# Shaping a minibinder against a YciI family protein

The target is a YciI family protein from Pseudomonadota, and the sequence shown may be just one domain of it.

Target sequence: MFVVNLSYKKPISEIEKQIEAHRAFLDIYYKGGYFLASGAKNPRNGSIILVNSKIKRDTLEKILLEDPFSIEGIADYEIIEFVPSKYAAILADSI

Starting binder, 80 residues: MTREERIRRIRIGLRLFLRNLERLREAREAGGDDEELYEVLAVAAEIAMDYVVDGLREEGVISAEDARRLKERIRREVLR

Structure prediction before any mutation:
């Protein structure tokens, strides 16, 4: 599974212009069953997307290029792959 | 949801739909061998289509029946 670490490169005014489109992008991949969770970091200098293991890293890299935040150069994306050695039972079918 | 918010969602959905179609076309032209990428992009395009078509129905631009027919036609002629 993956953690996608977004780091903002632009001021809040630019982020706000694209936030609705970014959320729609996220909703598409939630409904598709690929994204599990996302949220702002604390401090709010970026965000995290939690991605299941249903897709390969290469596929994930390609779909992230379609994020409005990627298209508009708002964020840098770091993809961290890991294999959960322990997990809550409720997540068993999602990882 | 306000009318302005609904129109904005339709516009966003259309933009995302058209981008996914372009990526699908590019994947097909490159030989179409990445089955996972193609499947993921097709799923995303269909969901983005729902944003557009359902938004048009909610605005009263098309009927519920016409929305259903339009989705079926797009799936048959555009996404397959």
């Amino acid at each position: 599974m993956f953690v996608v670490n977004l780091s903002y490169k632009k001021p809040i005014s630019e982020i706000e212009k694209q936030i609705e489109a970014h959320r729609a992008f996220l909703d598409i991949y939630y409904k598709g069953g690929y994204f599990l969770a996302s949220g702002a970091k604390n401090p709010r200098n970026g965000s995290i997307i939690l991605v299941n293991s249903k897709i390969k890293r290469d596929t994930l890299e390609k779909i992230l290029l379609e994020d409005p935040f990627s298209i508009e150069g708002i964020a840098d994306y770091e993809i961290i792959e890991f294999v959960p050695s322990k997990y809550a039972a409720i997540l068993a079918d999602s990882i | 949801m306000t009318r302005e918010e609904r129109i904005r969602r339709i516009r966003i959905g259309l933009r995302l739909f058209l981008r996914n179609l372009e990526r699908l076309r590019e994947a097909r032209e490159a030989g179409g061998d990445d089955e996972e990428l193609y499947e993921v992009l097709a799923v995303a395009a269909e969901i983005a289509m729902d944003y557009v078509v359902d938004g048009l129905r909610e605005e009263g631009v098309i009927s519920a029946e016409d929305a259903r027919r339009l989705k079926e036609r797009i799936r048959r002629e555009v996404l397959r």

The site is mostly helical. One stretch of the target runs from E20 to G32, with Y34 in a loop just beyond, and another runs from the loop at K54 through to I71. The binder meets them mainly with its first two helices. Every structure and outcome here is computed, and none is measured. Each variant is made from the running best, initially the starting binder, and compared with it.

## R19→Y + R23→H + D34→V + A44→L

Is this variant predicted to bind less well than the running best? Yes, much less well.

The binder's R19 and R23, in helix 1, form salt bridges with target E66, and its loop residue D34 forms one with target K62. All three disappear. Y19 merely rests on target E66, H23 moves to K62, and V34 has no steady partner, while L44 keeps the contact with target Y29. The pose also shifts. Lost charge pairing is a plausible cause, though four simultaneous substitutions leave the blame unassigned.

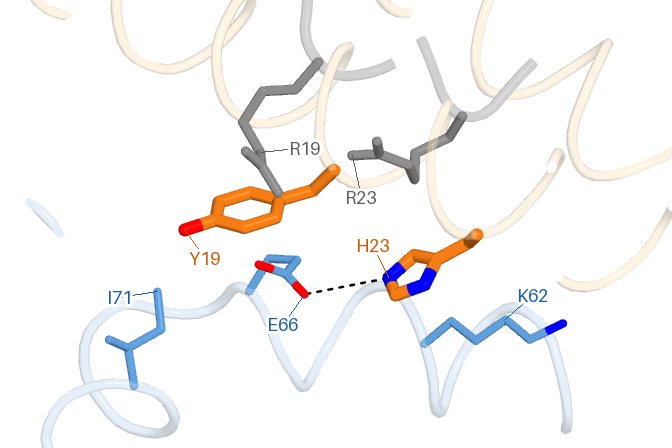
R19→Y and R23→H near target K62, E66 and I71, with the old binder laid onto the new pose, old side chains gray, new ones orange and target residues blue. The close-ups each come from a single predicted structure, whose polar contacts are dashed; the text counts only contacts that most of the models share.

## D66→E

If D66→E goes into the binder, is the modelled complex more or less stable? About equally stable.

This position lies in the binder's helix 3, and neither acid touches the target steadily. Binder V40 loses its contact with target I63 at no evident cost. The aspartate stays.

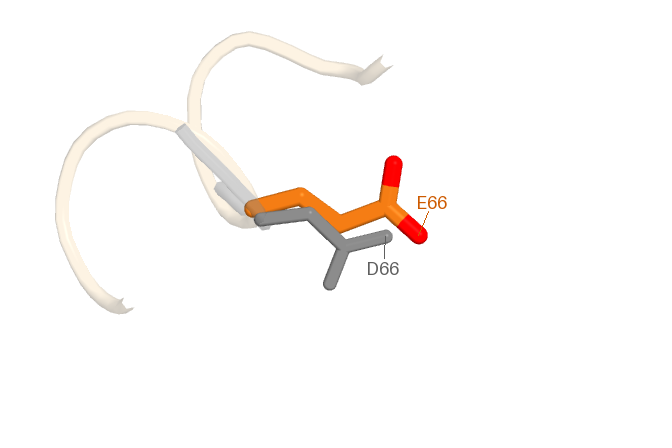
D66→E, with no target residue close enough to be drawn.

## Y51→M

With Y51→M, would you expect a stronger or weaker binder? Stronger, by prediction.

In helix 2, the tyrosine lies against target D27 and hydrogen-bonds to it. Methionine gives that up to lean on target I28, and binder L16 gains contact with target F25. A flexible, nonpolar side chain may let the two surfaces settle together more closely. This variant becomes the running best.

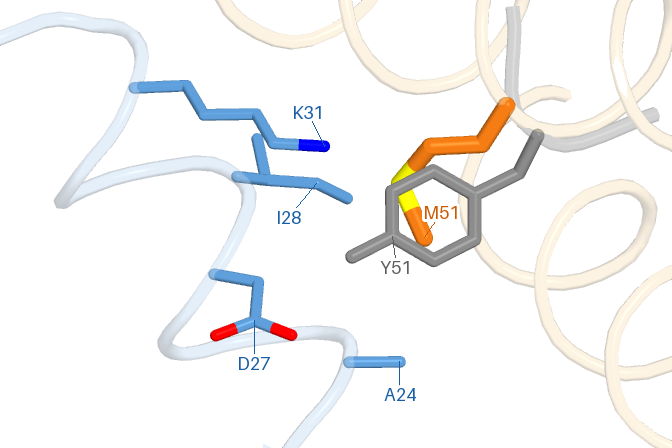
Y51→M beside target A24, D27, I28 and K31.

## V40→Y

Does the V40→Y variant bind less well in the model? Yes, far less well.

The valine in helix 2 sits against target Y34 and T59. With tyrosine there, no reliable pose emerges, so there are no new contacts to interpret. The ring is probably too large for the space.

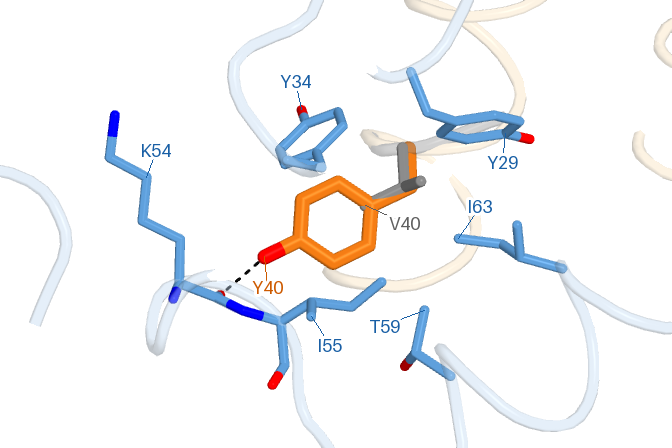
V40→Y amid target Y29, Y34, K54, I55, T59 and I63.

## G13→Y

Does G13→Y make the computed complex more or less stable? More stable.

The glycine in helix 1 has no steady contact. Tyrosine reaches target A24 and I28 and hydrogen-bonds to D27, while binder M51 moves from target I28 to K31. The added contacts may help, as may simply replacing glycine, which tends to loosen a helix. This substitution is carried forward.

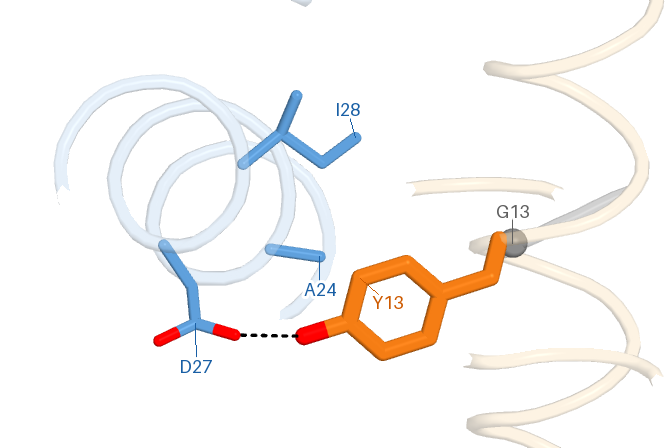
G13→Y beside target A24, D27 and I28.

## R9→W + L16→F + R23→N + A44→E

Would you call this variant a stronger or weaker binder? It is predicted to be much weaker.

The binder's W9 newly touches target E20 and A24, and F16 adds target A21 to the leucine's contacts. But N23 only grazes target E66, losing the salt bridge, and E44 puts a charge against target I28 and Y29. Either could outweigh the extra aromatic packing, though neither is tested alone.

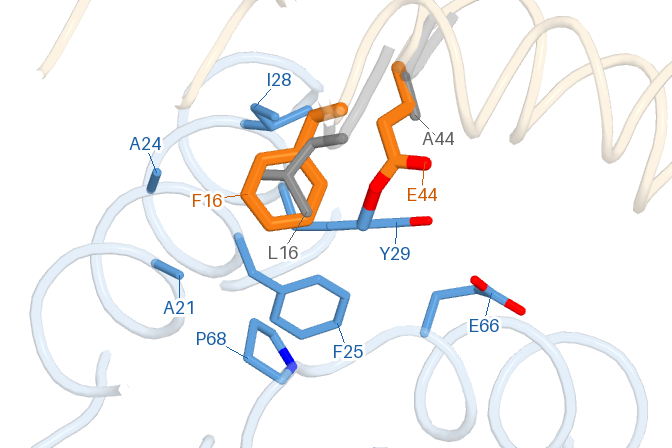
L16→F and A44→E among target A21, A24, F25, I28, Y29, E66 and P68.

## D34→E

Is the D34→E variant expected to bind less well? No, just as well.

Both acids reach from the binder's loop to form a salt bridge with target K62, which suggests that the exact length matters little. The running best keeps its aspartate.

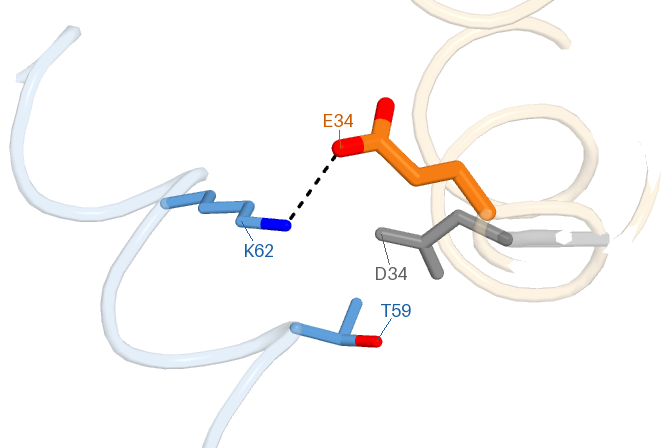
D34→E near target T59 and K62.

## V43→I

With V43→I in the binder, is the predicted complex more or less stable? About equally stable.

The valine in helix 2 rests on target Y34, whereas isoleucine just brushes G32 and Y34. Nearby, binder V40 picks up target I55. These small adjustments bring no clear gain, and the running best is unchanged.

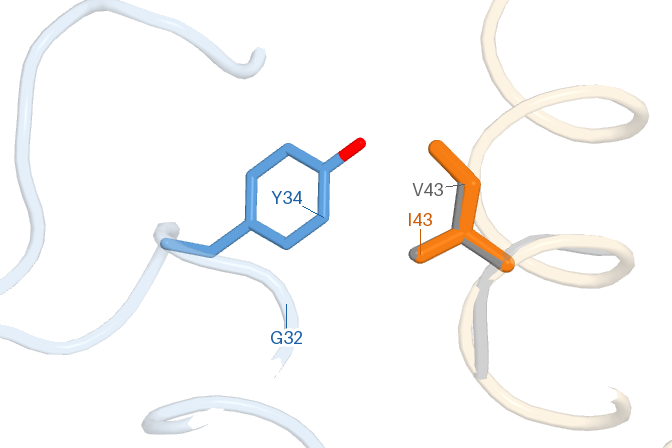
V43→I beside target G32 and Y34.

## I12→K

Does I12→K give a stronger or weaker binder? Weaker, according to the model.

Both side chains reach from helix 1 to target E20 and A21, but the lysine forms no salt bridge with E20. Binder L16 also loses target P68. A compact nonpolar group seems to suit this spot better than a long charged one.

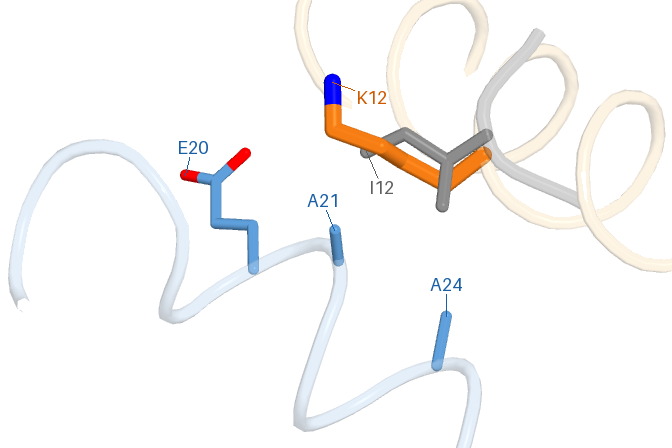
I12→K near target E20, A21 and A24.

## E36→R

Is the E36→R variant predicted to bind less well? Yes, less well.

The glutamate in helix 2 lies against target I55, K56 and T59, hydrogen-bonding to the K56 backbone and to T59. Arginine loses both bonds and brings a positive charge close to that lysine. The missing bonds and the repulsion probably both contribute.

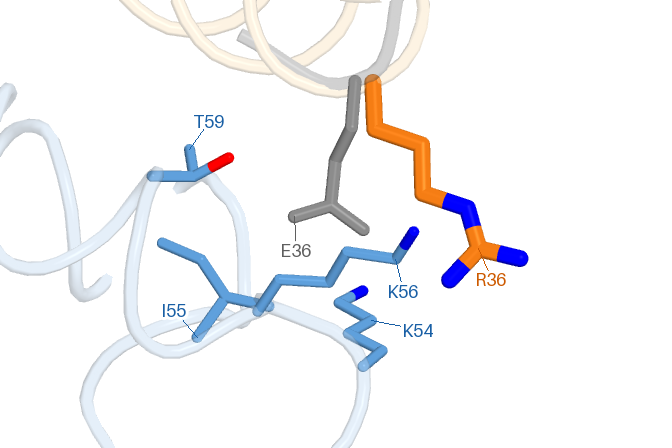
E36→R near target K54, I55, K56 and T59.

## E5→Q + Y38→K + V43→I + M49→F

If these four go into the binder, is the modelled complex more or less stable? More stable.

The binder's Q5, in helix 1, now skims target E20. In helix 2, positions 38 and 49 have no steady target contact before or after, I43 again brushes target G32 and Y34, and V40 gains target I55. V43→I alone made no clear difference, and the contacts do not explain this gain. All four substitutions enter the running best.

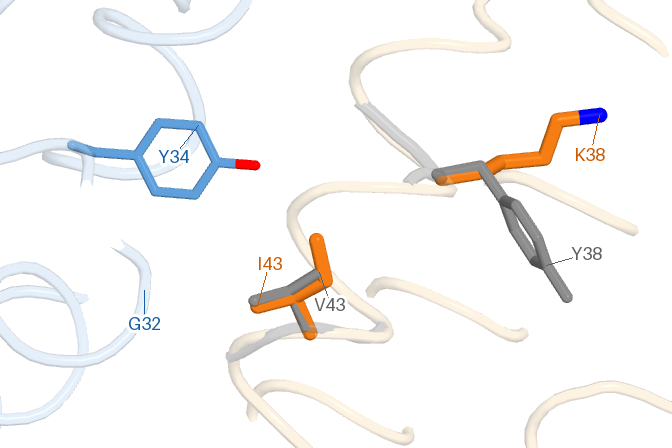
V43→I and Y38→K, with target G32 and Y34.

## Q5→N + R8→S + A44→L + A48→K

Would you expect a stronger or weaker binder from this set? Far weaker, in the prediction.

The binder's N5 and S8 no longer reach target E20, so the R8 salt bridge goes. L44 adds target Y34 to its contact with Y29. K48 keeps the alanine's contact with target I28 and pairs with E66, but binder R19 loses its bridge to E66 and R23 stops packing there. New charge pairs, including binder R9 with target D27, apparently fail to compensate.

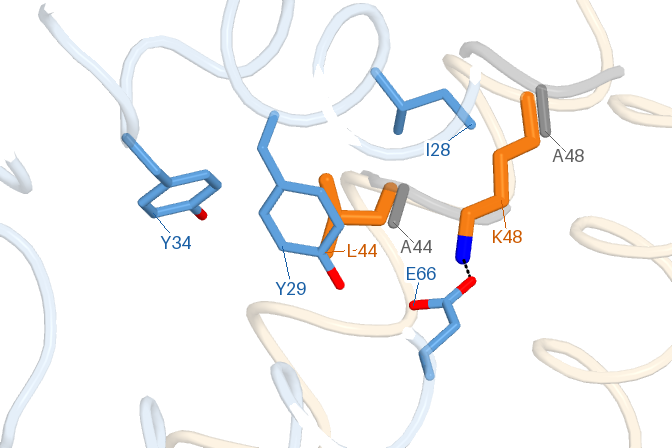
A44→L and A48→K near target I28, Y29, Y34 and E66.

## L16→H

Does the L16→H variant bind less well in the model? No, about as well.

Histidine preserves the leucine's contacts from helix 1 to target A24, F25, I28 and P68, and adds a hydrogen bond to the A21 backbone. That bond may offset the cost of placing a polar ring on a nonpolar patch. Leucine is retained.

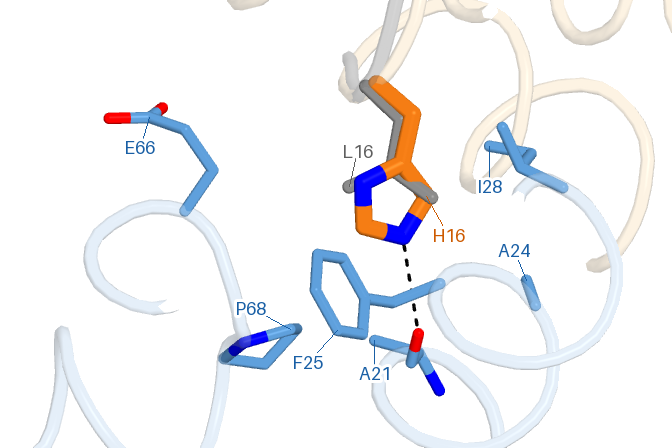
L16→H among target A21, A24, F25, I28, E66 and P68.

## E36→Y

Does E36→Y leave the computed complex more or less stable? Less stable.

Tyrosine still touches target I55, K56 and T59, but trades the glutamate's hydrogen bonds for ones to the backbone of K54 and I55. Binder V40 loses target I55. Since arginine also fared worse, this position seems to favor the glutamate's negative charge, its bonding geometry, or both.

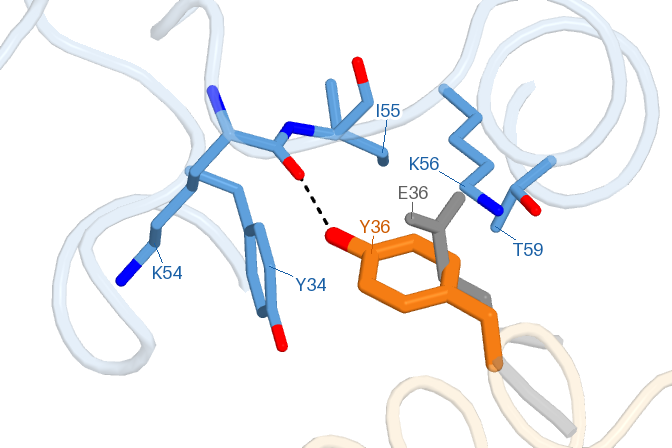
E36→Y beside target Y34, K54, I55, K56 and T59.

## I12→V + R19→Y + L37→Y + I47→D

Is this variant a stronger or weaker binder? Much weaker, by prediction.

The binder's V12 slides from target E20 toward A24, Y37 keeps target K62 but loses T59, and D47 leaves target I28 while hydrogen-bonding to the G32 backbone. Y19 cannot form the salt bridge to target E66, and binder R23 loses its bridge too. Binder N20 gains hydrogen bonds to target Y29 and E66, which seem a poor exchange, but no single substitution can be blamed.

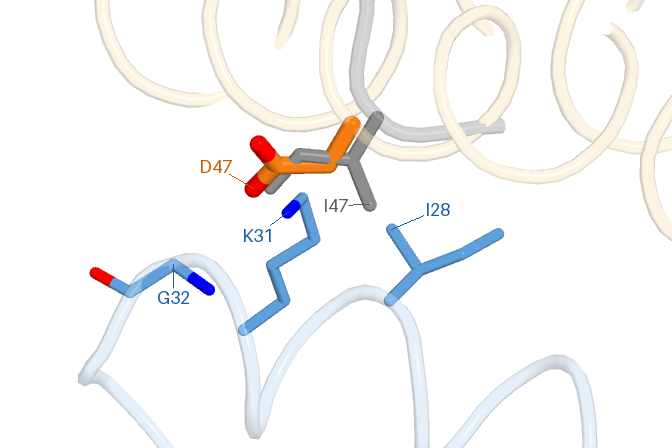
I47→D near target I28, K31 and G32.

## Y13→D

Is the Y13→D variant expected to bind less well? No, about as well.

Aspartate only grazes target A24, giving up the tyrosine's contacts with I28 and D27. However, binder M51 returns to target I28, and binder R9 pairs with target D27. Neighbors may be compensating, or the earlier gain may owe more to removing glycine than to adding a ring. Tyrosine stays.

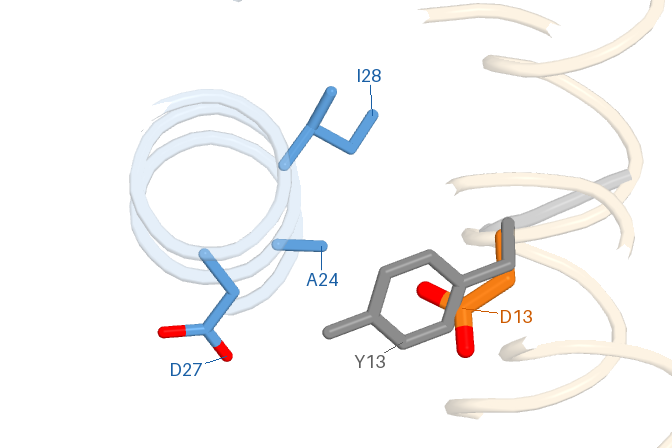
Y13→D beside target A24, D27 and I28.

## N20→P + A27→L + E29→R + I47→T

With these in the binder, is the predicted complex more or less stable? Less stable.

The binder's P20 loses the asparagine's light touch on target Y29, and binder positions 27 and 29 have no steady contact either way. T47 keeps target I28 and K31, while binder R23 stops packing on target E66 and bonds to the K62 backbone. Proline may distort helix 1, and threonine offers less nonpolar surface, but their effects cannot be separated.

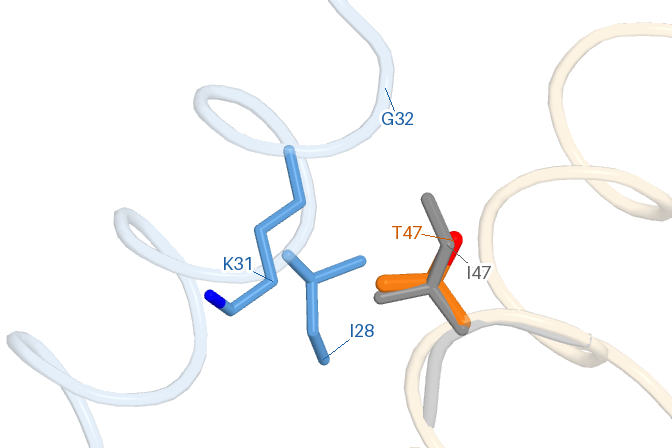
I47→T near target I28, K31 and G32.

## I12→K + L16→Y + L37→D + I47→M

Would you call this variant a stronger or weaker binder? The prediction is far weaker.

The original residues span both binder helices, touching target A21, F25, K62 and I28, among others. With all four replaced, the model finds no convincing pose. I12→K was already unfavorable alone, and added bulk at 16 or charge at 37 may compound it.

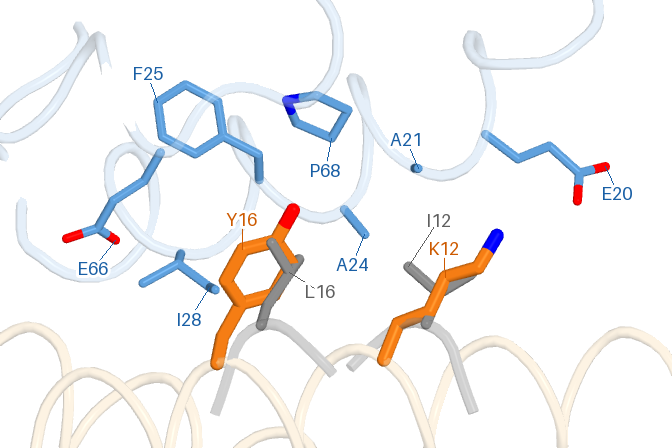
L16→Y and I12→K among target E20, A21, A24, F25, I28, E66 and P68.

## The resulting design

The best design overall carries E5→Q + G13→Y + Y38→K + V43→I + M49→F + Y51→M. It is predicted to bind far better than the starting binder, with a confidently modelled interface.

Final sequence: MTREQRIRRIRIYLRLFLRNLERLREAREAGGDDEELKEVLAIAAEIAFDMVVDGLREEGVISAEDARRLKERIRREVLR

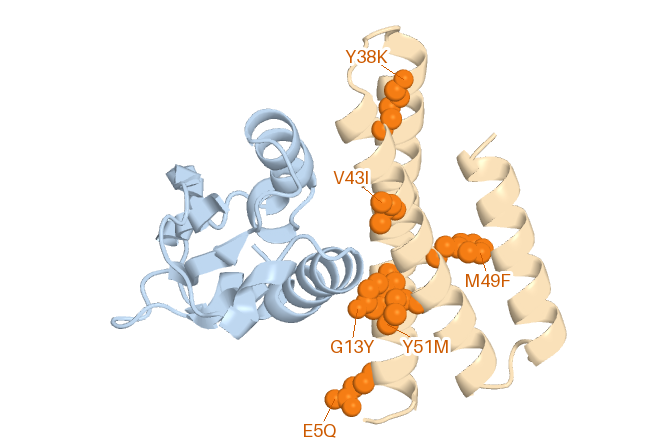
The final complex, with the target pale blue, the binder pale orange and side chains that differ from the start as orange spheres.

## What this target wants

The predictions favor a largely nonpolar center, with binder I12 on target A21, L16 on A24, F25, I28 and P68, and A44, I47 and A48 against I28 and Y29. Histidine is tolerated at 16. Methionine does better than tyrosine at 51, while position 13 benefits from tyrosine over glycine and accepts aspartate too. Binder L37 and the compact V40 cover the area around target T59.

Around this center, they favor complementary charges: binder R8 with target E20, R19 and R23 with target E66, and an acid at 34 with target K62. That evidence comes mostly from combined substitutions. The case for glutamate at 36, bonded to target T59 and the K56 backbone, rests on single ones.

The predictions argue against tyrosine at 40, lysine at 12, and arginine or tyrosine at 36. Less directly, they also discourage enlarging A44 or trading the arginine salt bridges for extra packing.